# Minibinder designs against a LysM peptidoglycan-binding domain-containing protein from Bacteroidota

Target sequence, LysM peptidoglycan-binding domain-containing protein: MRPLLPLFALCLFIGSAFSQTTPKGTPPPPPPPLLTSKDSLLLVVANGKKFVQHPVKAKQTLYSISKYYSLSMEELYEYNPSLRTDPTLRAGMRLKIPIPNLAIKRYKNKKFVVSKNTPIYYVVQEGDNLYQICKRHFDMPVDSIAKRNNLKNSNIRPGQILLVAWMGTEGVLPEWRPTRQFTASDALKAKYEEAKAKRREVDSQGVCFWQKDSKEKGDLYALHREAAIGTPICVTNPMGGRSVYAKVIGRIPEGYERNVEVVLSPEAARNIGARDPKFFVKVKFLK

Starting binder sequence, 63 residues: SANEFLAEFNEIIKATKDPKKRRKLIKLYHEALEIFHENYGNPDLDEEKVERKYARKIARVLA

In silico complex, binder last:
């Protein structure tokens, strides 16, 4: 078992890894569609957000799926948390994917082509009625969804499947996401992980101070006793396990107590759920 | 391509039964996935070089 699997996989890897002939600097081709008009997307609504169940097919990866839906990896893990532990995909798995309203085509326009659109079916949930589905979820006339599904009255049952819309086979375009920005913390995390290959990671802990009443926005910075100025550090609030990366911009002033490990910008502190002006944190930094 | 590399890597992880080796491979998979995802459409990233780097790392884990 072991000798056959490593040898087979290694041969495939060597051939596949070295077969790419695209020159440096050439833009990558657009990804192929992951879904066709023969597929179906089951949709539910939760807390005002729309989610579809993506049916995983052979050779699809988290890379191709995240690009198809214009998701960050963190967004994908948020709704599919088991993938943090085991990222492997199997055909027939269903992934929970948030879909923006702009990707949901409620009507067939003059340019509509059946082969370029995947049907979306709403899954009726407990407490639903046609008014709530049509008006509150999709902003559509009640008779349009009822007519589309040949409903003779307004009676619907949980689990019932209603054709409500279509999604283009191109997937979700990045500009259709209501807010899609690479966060400052994610940028600092990337710098930290790059530098970690050449430096020793040090664990520390202590009190974090921050200006709770400050109206300062945006910047993720820290004062620290040891980390090199200009480098990022990772600060974790153990009271929720949330972490933020912040840029060290200076040293902690002498007026602070010796048990103060870090002073965070207000935005950095809020990112890890700070409530009190001082609280216990764990810090990772690079020497 | 990056997707083909990751699809093959996915199959290697699924076939690896040793829990210690499997955990190491999953860590490498997340690293490679993040690199390719963050650099989608970046002409400065040499995808072939990243694939070779991670193929060597995989081989070391399986040895």
């Amino acid at each position: 078992m072991r000798p056959l699997l490593p040898l087979f996989a290694l041969c495939l890897f060597i051939g596949s890894a070295f077969s790419q002939t695209t020159p440096k600097g050439t833009p990558p081709p657009p990804p192929p569609p992951l879904l066709t008009s023969k597929d179906s997307l089951l949709l539910v609504v939760a807390n005002g957000k729309k989610f579809v169940q993506h049916p995983v097919k052979a050779k699809q990866t988290l890379y191709s799926i995240s690009k198809y839906y214009s998701l960050s990896m963190e967004e994908l893990y948020e709704y599919n948390p088991s993938l943090r532990t085991d990222p492997t995909l199997r055909a027939g798995m269903r992934l929970k994917i948030p879909i923006p309203n702009l990707a949901i085509k409620r009507y067939k326009n003059k340019k509509f082509v059946v082969s370029k659109n995947t049907p979306i079916y709403y899954v009726v949930q407990e407490g639903d009625n046609l008014y709530q589905i049509c008006k509150r979820h999709f902003d559509m006339p009640v008779d349009s969804i009822a007519k589309r599904n040949n409903l003779k009255n307004s009676n619907i049952r949980p689990g019932q499947i209603l054709l409500v819309a279509w999604m283009g086979t191109e997937g979700v375009l990045p500009e259709w996401r209501p807010t899609r920005q690479f966060t400052a913390s994610d940028a600092l995390k990337a710098k930290y992980e790059e530098a970690k290959a050449k430096r020793r990671e040090v664990d520390s802990q202590g009190v974090c101070f921050w200006q709770k009443d400050s109206k300062e926005k945006g910047d993720l910075y820290a004062l620290h006793r040891e980390a090199a100025i200009g480098t990022p550090i990772c600060v974790t609030n153990p009271m929720g396990g949330r972490s933020v990366y912040a840029k060290v911009i200076g040293r902690i002033p002498e007026g602070y107590e010796r048990n103060v490990e870090v002073v965070l910008s207000p935005e950095a502190a809020r990112n890890i759920g700070a409530r009190d002006p001082k609280f216990f944190v764990k810090v990772k930094f690079l020497k | 391509s990056a997707n083909e590399f990751l699809a093959e890597f996915n199959e290697i992880i699924k076939a690896t039964k040793d829990p210690k080796k499997r955990r190491k491979l999953i860590k490498l998979y997340h690293e490679a996935l993040e690199i390719f995802h963050e650099n989608y459409g970046n002409p400065d990233l040499d995808e072939e070089k990243v694939e070779r780097k991670y193929a060597r790392k995989i081989a070391r884990v399986l040895a």

Everything that follows, structures and binding changes alike, was computed: a structure prediction model judged the interface of each variant, and nothing was measured in a laboratory.

1. The first design carried two mutations, Leu33 to Glu in helix 2 and Ala59 to Asp in helix 3. The predicted effect was strongly negative, and the starting sequence remained the working design. Leu33 had rested against Leu62, Tyr63 and Met73 of the target, while Ala59 only grazed the target's Leu10. With both changes in place, the model could no longer dock the binder with confidence, so no new contacts can be described. A negative charge probably sat badly in the largely greasy patch around Leu33, but the two mutations were not separated.

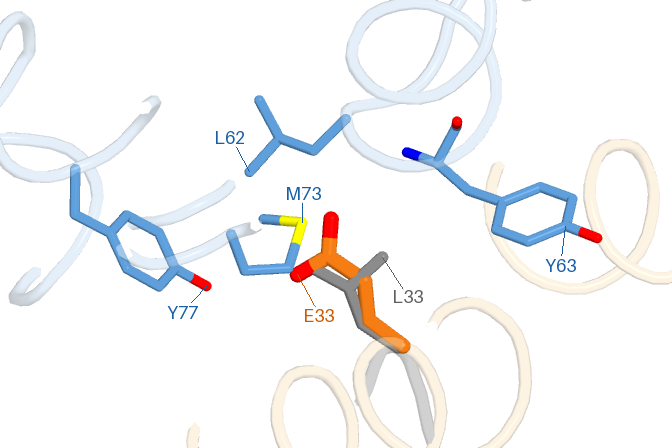
Close-up of Leu33 to Glu laid onto the earlier design's pose, with the old side chain gray, the new one orange and the target's residues, including Leu62, Tyr63 and Met73, blue. Each close-up shows one of several predicted models, with close polar atoms joined by dashes; the discussion ignores those that don't recur across predictions.

2. Next came Asn3 to Glu in helix 1 with Glu47 to Thr in helix 3. The predicted effect was neutral, so neither was kept. The side chain of Asn3 had hydrogen-bonded to the backbone of the target's Lys59 and to Thr61 and Ser64. Glu3 gave up those bonds and lay against Tyr63 and Ser64 instead. Glu47 had made only faint contact with the target's Gln20 and Tyr63, and Thr47 made none that lasted. The binder also shifted, and its Leu6 lost Thr61. These contacts don't explain why the losses cost so little.

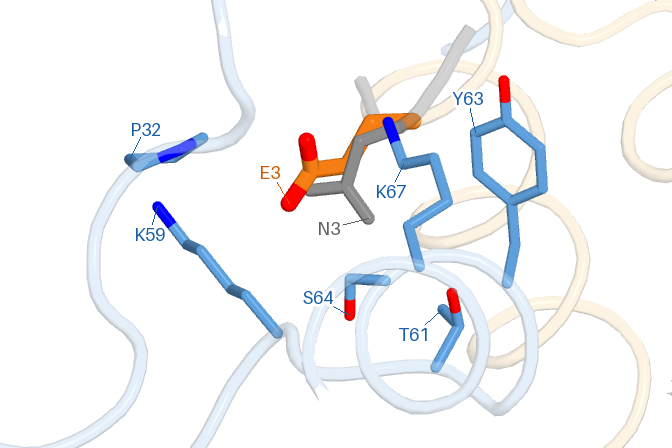
Close-up of Asn3 to Glu, with the target's Lys59, Thr61, Tyr63 and Ser64 among the residues drawn.

3. Position 3 changed again, this time Asn3 to Gln, together with His37 to Asp in helix 2. Here the predicted effect was positive, and both mutations were carried forward in the working design. Gln3 kept the hydrogen bonds to the Lys59 backbone and to Thr61, and added packing against Thr61, Tyr63 and Ser64. His37 had touched several target residues, hydrogen-bonding to Ser66 and to the Leu71 backbone among others. Asp37 exchanged most of that for a salt bridge with the target's Lys67, and still packed on Met73. Opposite charges plausibly helped there, although the pair can't be split.

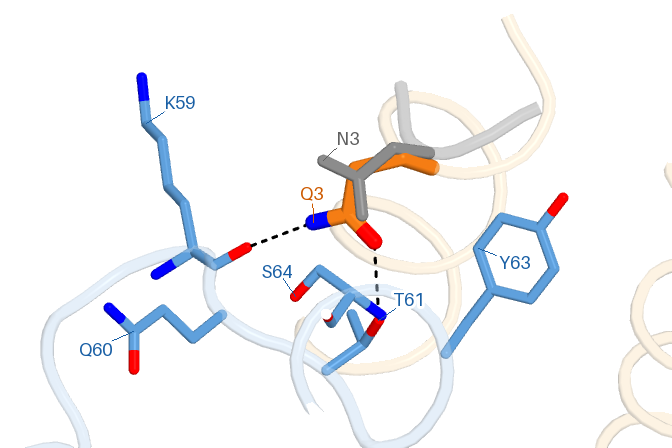
Close-up of Asn3 to Gln, with the target's Lys59, Thr61, Tyr63 and Ser64 among the residues drawn.

4. In helix 1, Asn10 became Ser and Lys14 became Met. The predicted effect was neutral, and the working design stood. Asn10 had packed on the target's Thr88 and hydrogen-bonded through its side chain to the backbone of Leu89; Ser10 kept only the packing. Met14 lay on the target's Arg90, as Lys14 had. Removing a positive charge beside Arg90 may have offset the lost hydrogen bond, but this design couldn't test that. The pose moved too, and contacts from His30 to Arg84 and from Leu33 to Leu62 disappeared.

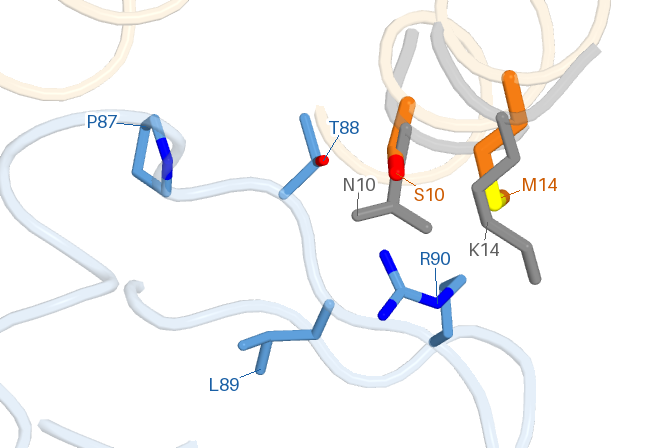
Close-up of Asn10 to Ser and Lys14 to Met, with the target's Thr88, Leu89 and Arg90 among the residues drawn.

5. Two helix 2 positions then changed to valine: His30 to Val and Asp37 to Val. The predicted effect was strongly negative, and both were dropped. His30 had hydrogen-bonded to the target's Tyr77 and to the backbone of Arg84, while packing on Arg84 and Pro87. Asp37 held the salt bridge to Lys67. The valine version had no docked pose worth trusting. Valine's side chain can form neither hydrogen bonds nor salt bridges, which probably mattered, though the share owed to each position is unknown.

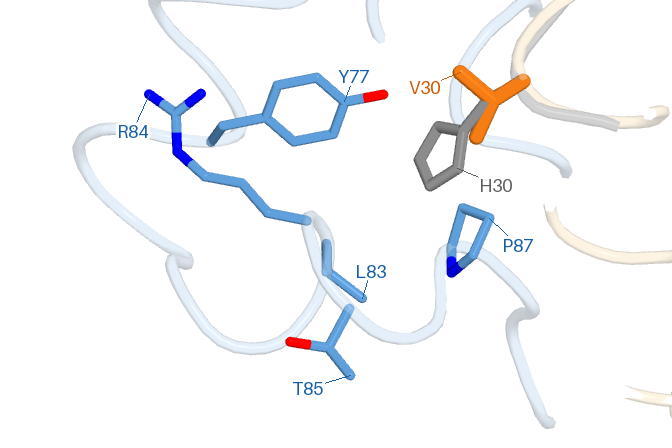
Close-up of His30 to Val laid onto the earlier design's pose, with the target's Tyr77, Arg84 and Pro87 among the residues drawn.

6. Gln3 to Leu was combined with Ala15 to Glu, both in helix 1. Again the predicted effect was strongly negative, and the working design was unchanged. Gln3 had been hydrogen-bonding to the Lys59 backbone and Thr61 of the target, and Ala15 had no steady contact with it. The model found no reliable placement for the new pair. Leucine is close to glutamine in size but cannot hydrogen-bond through its side chain, a likely handicap at position 3. A contribution from Glu15 can't be excluded.

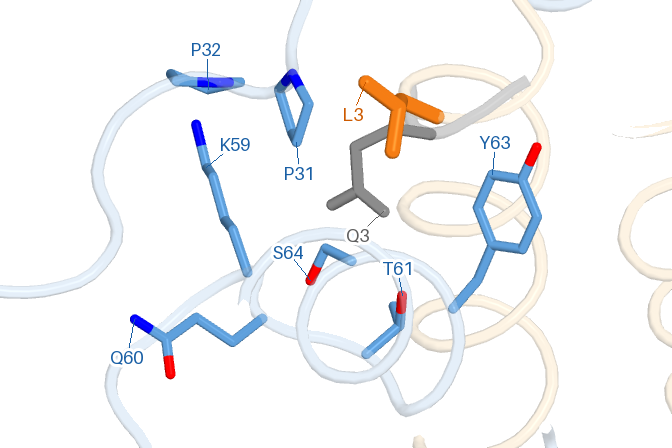
Close-up of Gln3 to Leu, with the target's Lys59, Thr61, Tyr63 and Ser64 among the residues drawn.

7. The following design changed Ala7 to Val in helix 1 and Lys53 to Glu in helix 3. Its predicted effect was positive, and both mutations entered the working design. Ala7 had packed on the target's Lys59, and the bulkier Val7 did the same, perhaps covering it a little better. Position 53 had no steady target contact before or after. The pose shifted as well: the binder's His30 regained packing on Tyr77, while Gln3 lost its packing on Tyr63 and Ser64. The gain belongs to the pair.

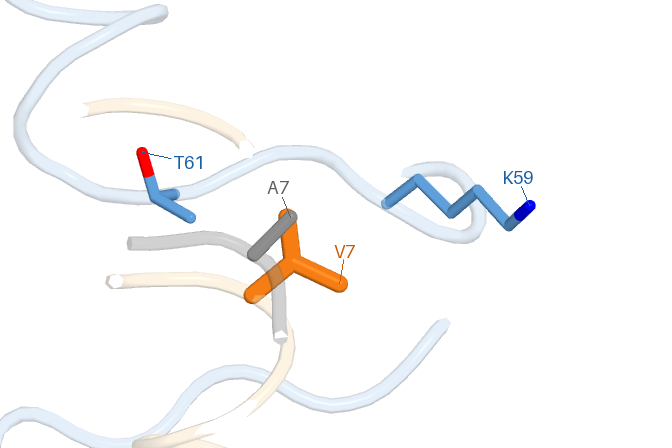
Close-up of Ala7 to Val, with the target's Lys59 and Thr61 drawn.

8. Pro43 to Gly, in a loop, was joined by Glu51 to Trp in helix 3. The predicted effect was neutral, and neither was adopted. Pro43 had just brushed the target's Lys24, a contact that glycine lost. Glu51 had barely reached the target's Gln20, whereas Trp51 packed on Ile14 and Phe18. That is a sizeable new greasy contact, yet it brought no predicted gain, and the contacts don't show why.

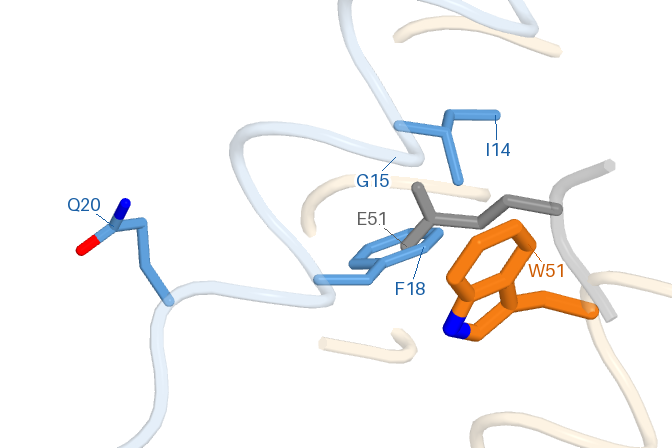
Close-up of Glu51 to Trp, with the target's Ile14, Phe18 and Gln20 among the residues drawn.

9. Ser1 to Gln, at the binder's start, accompanied Ile26 to Leu in helix 2. The predicted effect was strongly negative, so the working design kept Ser1 and Ile26. Ile26 had packed on the target's Asp86 and Pro87; Leu26 held on to Asp86 alone. Residue 1 made only fleeting contact either way. Elsewhere the changes were mixed, with Gln3 gaining a hydrogen bond to Ser64 while His30 lost Tyr77 and Leu33 lost Leu62. Losing Pro87 may have hurt, but the contacts don't account for so large a drop.

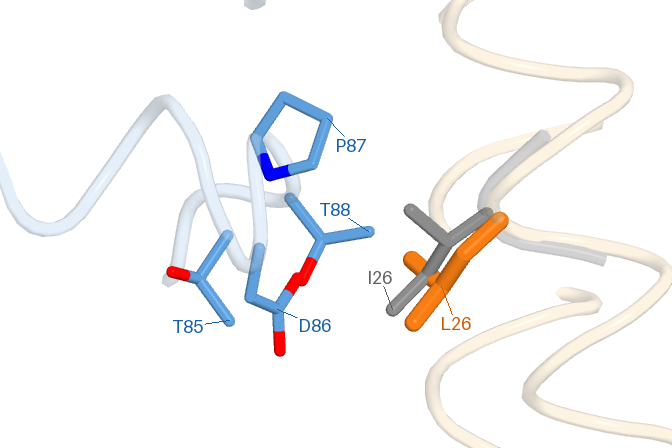
Close-up of Ile26 to Leu, with the target's Asp86, Pro87 and Thr88 among the residues drawn.

10. Lys14 to Leu, in helix 1, was made alone. The predicted effect was positive, and Leu14 joined the working design. Lys14 had packed on the target's Arg90 while placing a like charge near it. Leu14 kept the packing without the charge, and relief from that repulsion is a reasonable explanation. The pose also shifted.

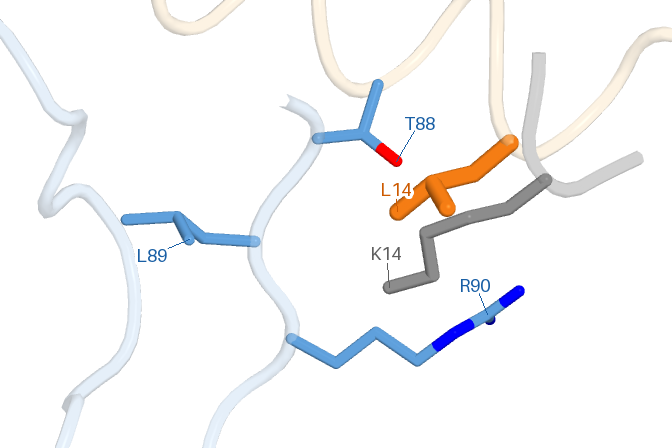
Close-up of Lys14 to Leu, with the target's Thr88, Leu89 and Arg90 drawn.

11. In helix 2, Glu34 became Ser. The predicted effect was neutral, and Glu34 stayed. Neither side chain had a steady contact with the target, which fits the result. The pose moved, and the binder's Tyr29 picked up packing on Thr88.

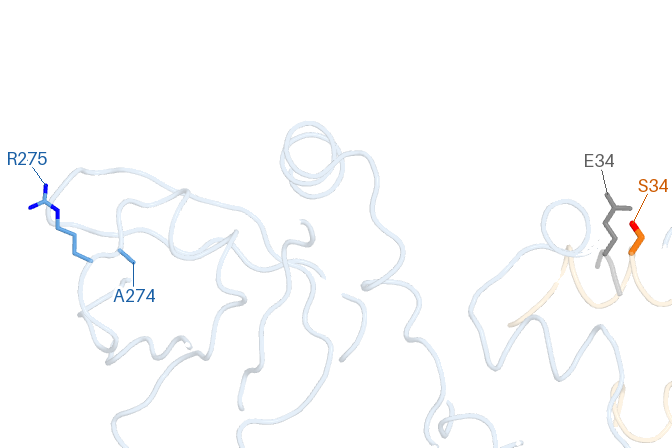
Close-up of Glu34 to Ser, with the target's Ala274 and Arg275 drawn.

12. Asn10 to Gly, in helix 1, had a negative predicted effect and was rejected. Asn10 had packed on the target's Thr88 and hydrogen-bonded to the Leu89 backbone. Gly10, with no side chain to offer, lost that bond and only skimmed Thr88. Tyr29 of the binder gained packing on Thr88, but this evidently did not compensate.

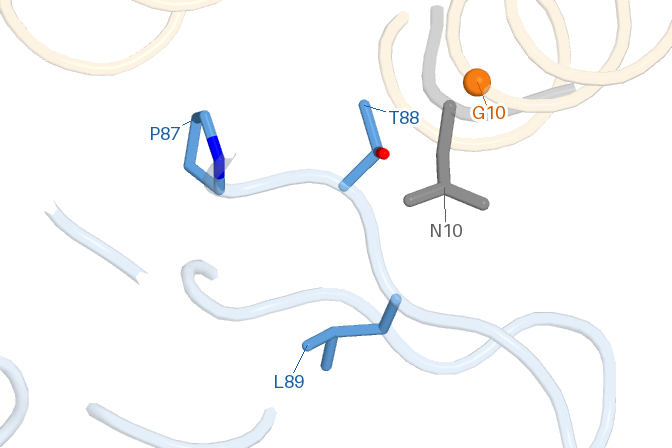
Close-up of Asn10 to Gly, with the target's Pro87, Thr88 and Leu89 drawn.

13. Glu8 to Arg reversed a charge in helix 1. The predicted effect was neutral, and the working design was kept. Glu8 had packed on the target's Phe13, and Arg8 found no steady partner as the pose shifted. The Phe13 contact therefore seems to have carried little weight.

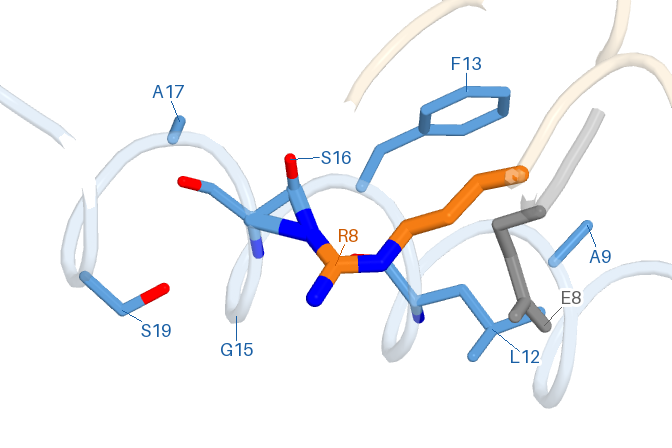
Close-up of Glu8 to Arg, with the target's Phe13 among the residues drawn.

14. Two isoleucines became leucines, Ile12 in helix 1 and Ile58 in helix 3. The predicted effect was neutral, and neither was kept. No steady target contact existed at either position, before or after. Indirectly, Tyr29 gained Thr88 while Leu33 lost Leu62. Swapping similar greasy residues away from the target plausibly changed little.

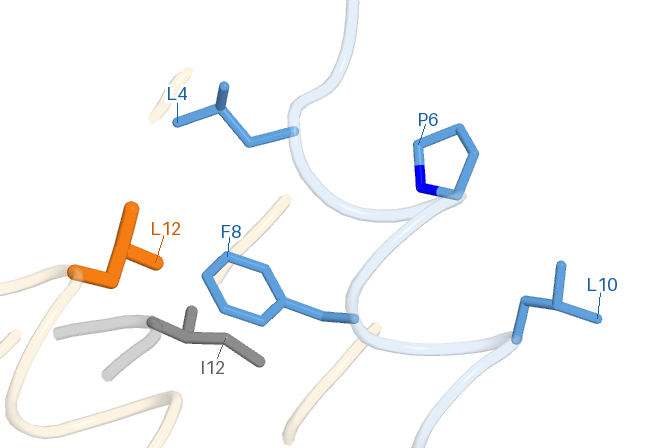
Close-up of Ile12 to Leu, with the target's Leu4, Pro6, Phe8 and Leu10 drawn.

15. Tyr29 to Phe in helix 2 was paired with Asp46 to Gln in a loop. The predicted effect was strongly negative, and the working design held. Tyr29 had packed on the target's Pro87; Phe29 kept that and added Thr88. Position 46 touched nothing steadily in either version. On contacts alone this should have been harmless, so the drop remains unexplained.

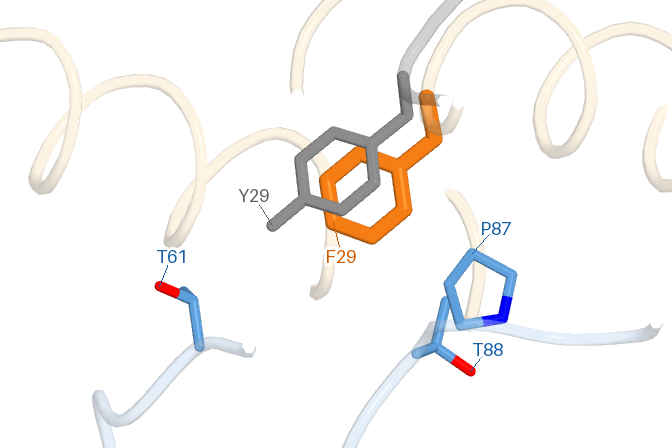
Close-up of Tyr29 to Phe, with the target's Thr61, Pro87 and Thr88 drawn.

16. Position 8 changed once more, now Glu8 to Phe. The predicted effect was neutral, and Glu8 remained. Phe8 packed on both Leu10 and Phe13 of the target, and the binder's Phe5 and Ala55 gained contacts with Phe18 and Ile14. Leu33, however, lost Leu62. Added aromatic surface brought no predicted benefit here.

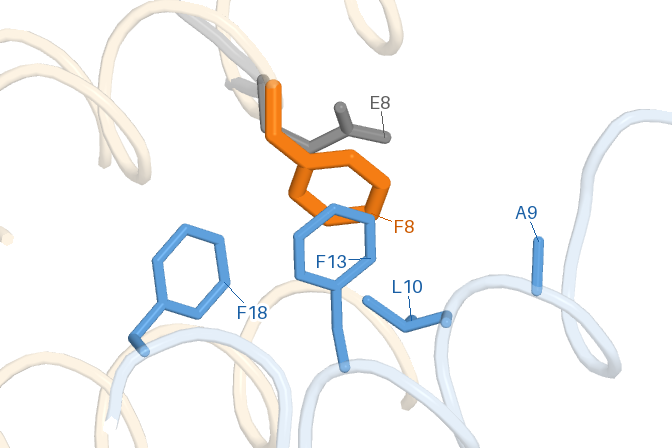
Close-up of Glu8 to Phe, with the target's Leu10, Phe13 and Phe18 among the residues drawn.

17. Glu34 to Arg reversed the charge at that helix 2 position. The predicted effect was neutral, and the mutation was not adopted. Like Glu34, Arg34 had no steady target contact, and only Tyr29's added packing on Thr88 stood out.

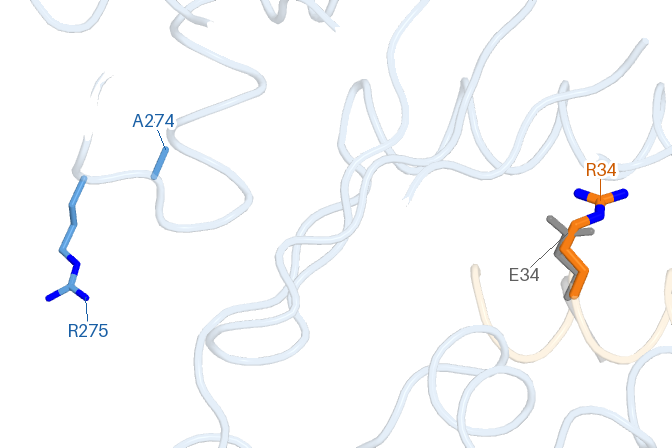
Close-up of Glu34 to Arg, with the target's Ala274 and Arg275 drawn.

The best design overall was the one reached with Lys14 to Leu. It combined Asn3 to Gln, Ala7 to Val, Lys14 to Leu, His37 to Asp and Lys53 to Glu, and its predicted improvement over the start was large.

Final binder sequence: SAQEFLVEFNEIILATKDPKKRRKLIKLYHEALEIFDENYGNPDLDEEKVEREYARKIARVLA

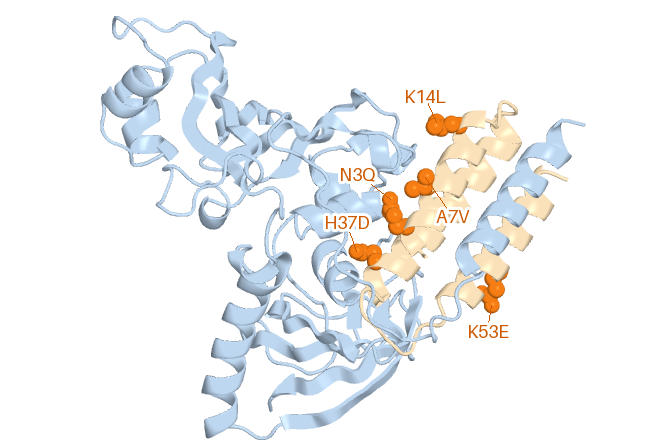
The whole final complex, with the target pale blue, the binder pale orange and the side chains that differ from the start shown as orange spheres.

What did this target want from a binder? The predictions favored a polar side chain at position 3, where glutamine hydrogen-bonded to the Lys59 backbone and Thr61; leucine there coincided with a collapse, though Ala15 to Glu came with it. At position 10 they favored asparagine, which reached the Leu89 backbone. Glycine was worse on its own, while serine was neutral only alongside a change at Lys14. Position 14 gave the clearest lesson: a greasy, uncharged leucine suited Arg90 better than lysine did.

In helix 2, a greasy residue at 33 matched Leu62 and Tyr63, and an acidic one at 37 matched Lys67. His30, Ile26 and Tyr29 looked worth keeping around Tyr77, Arg84, Asp86 and Pro87, but each was tested only beside another mutation. Positions 8 and 34 tolerated quite different side chains, so they offered little leverage.

The predictions advised against burying a charge at 33, placing positive charge beside Arg90, or giving up the hydrogen-bonding side chains at 3, 10 and 30. They also showed that extra contact alone, as with Trp51 or Phe8, need not improve predicted binding.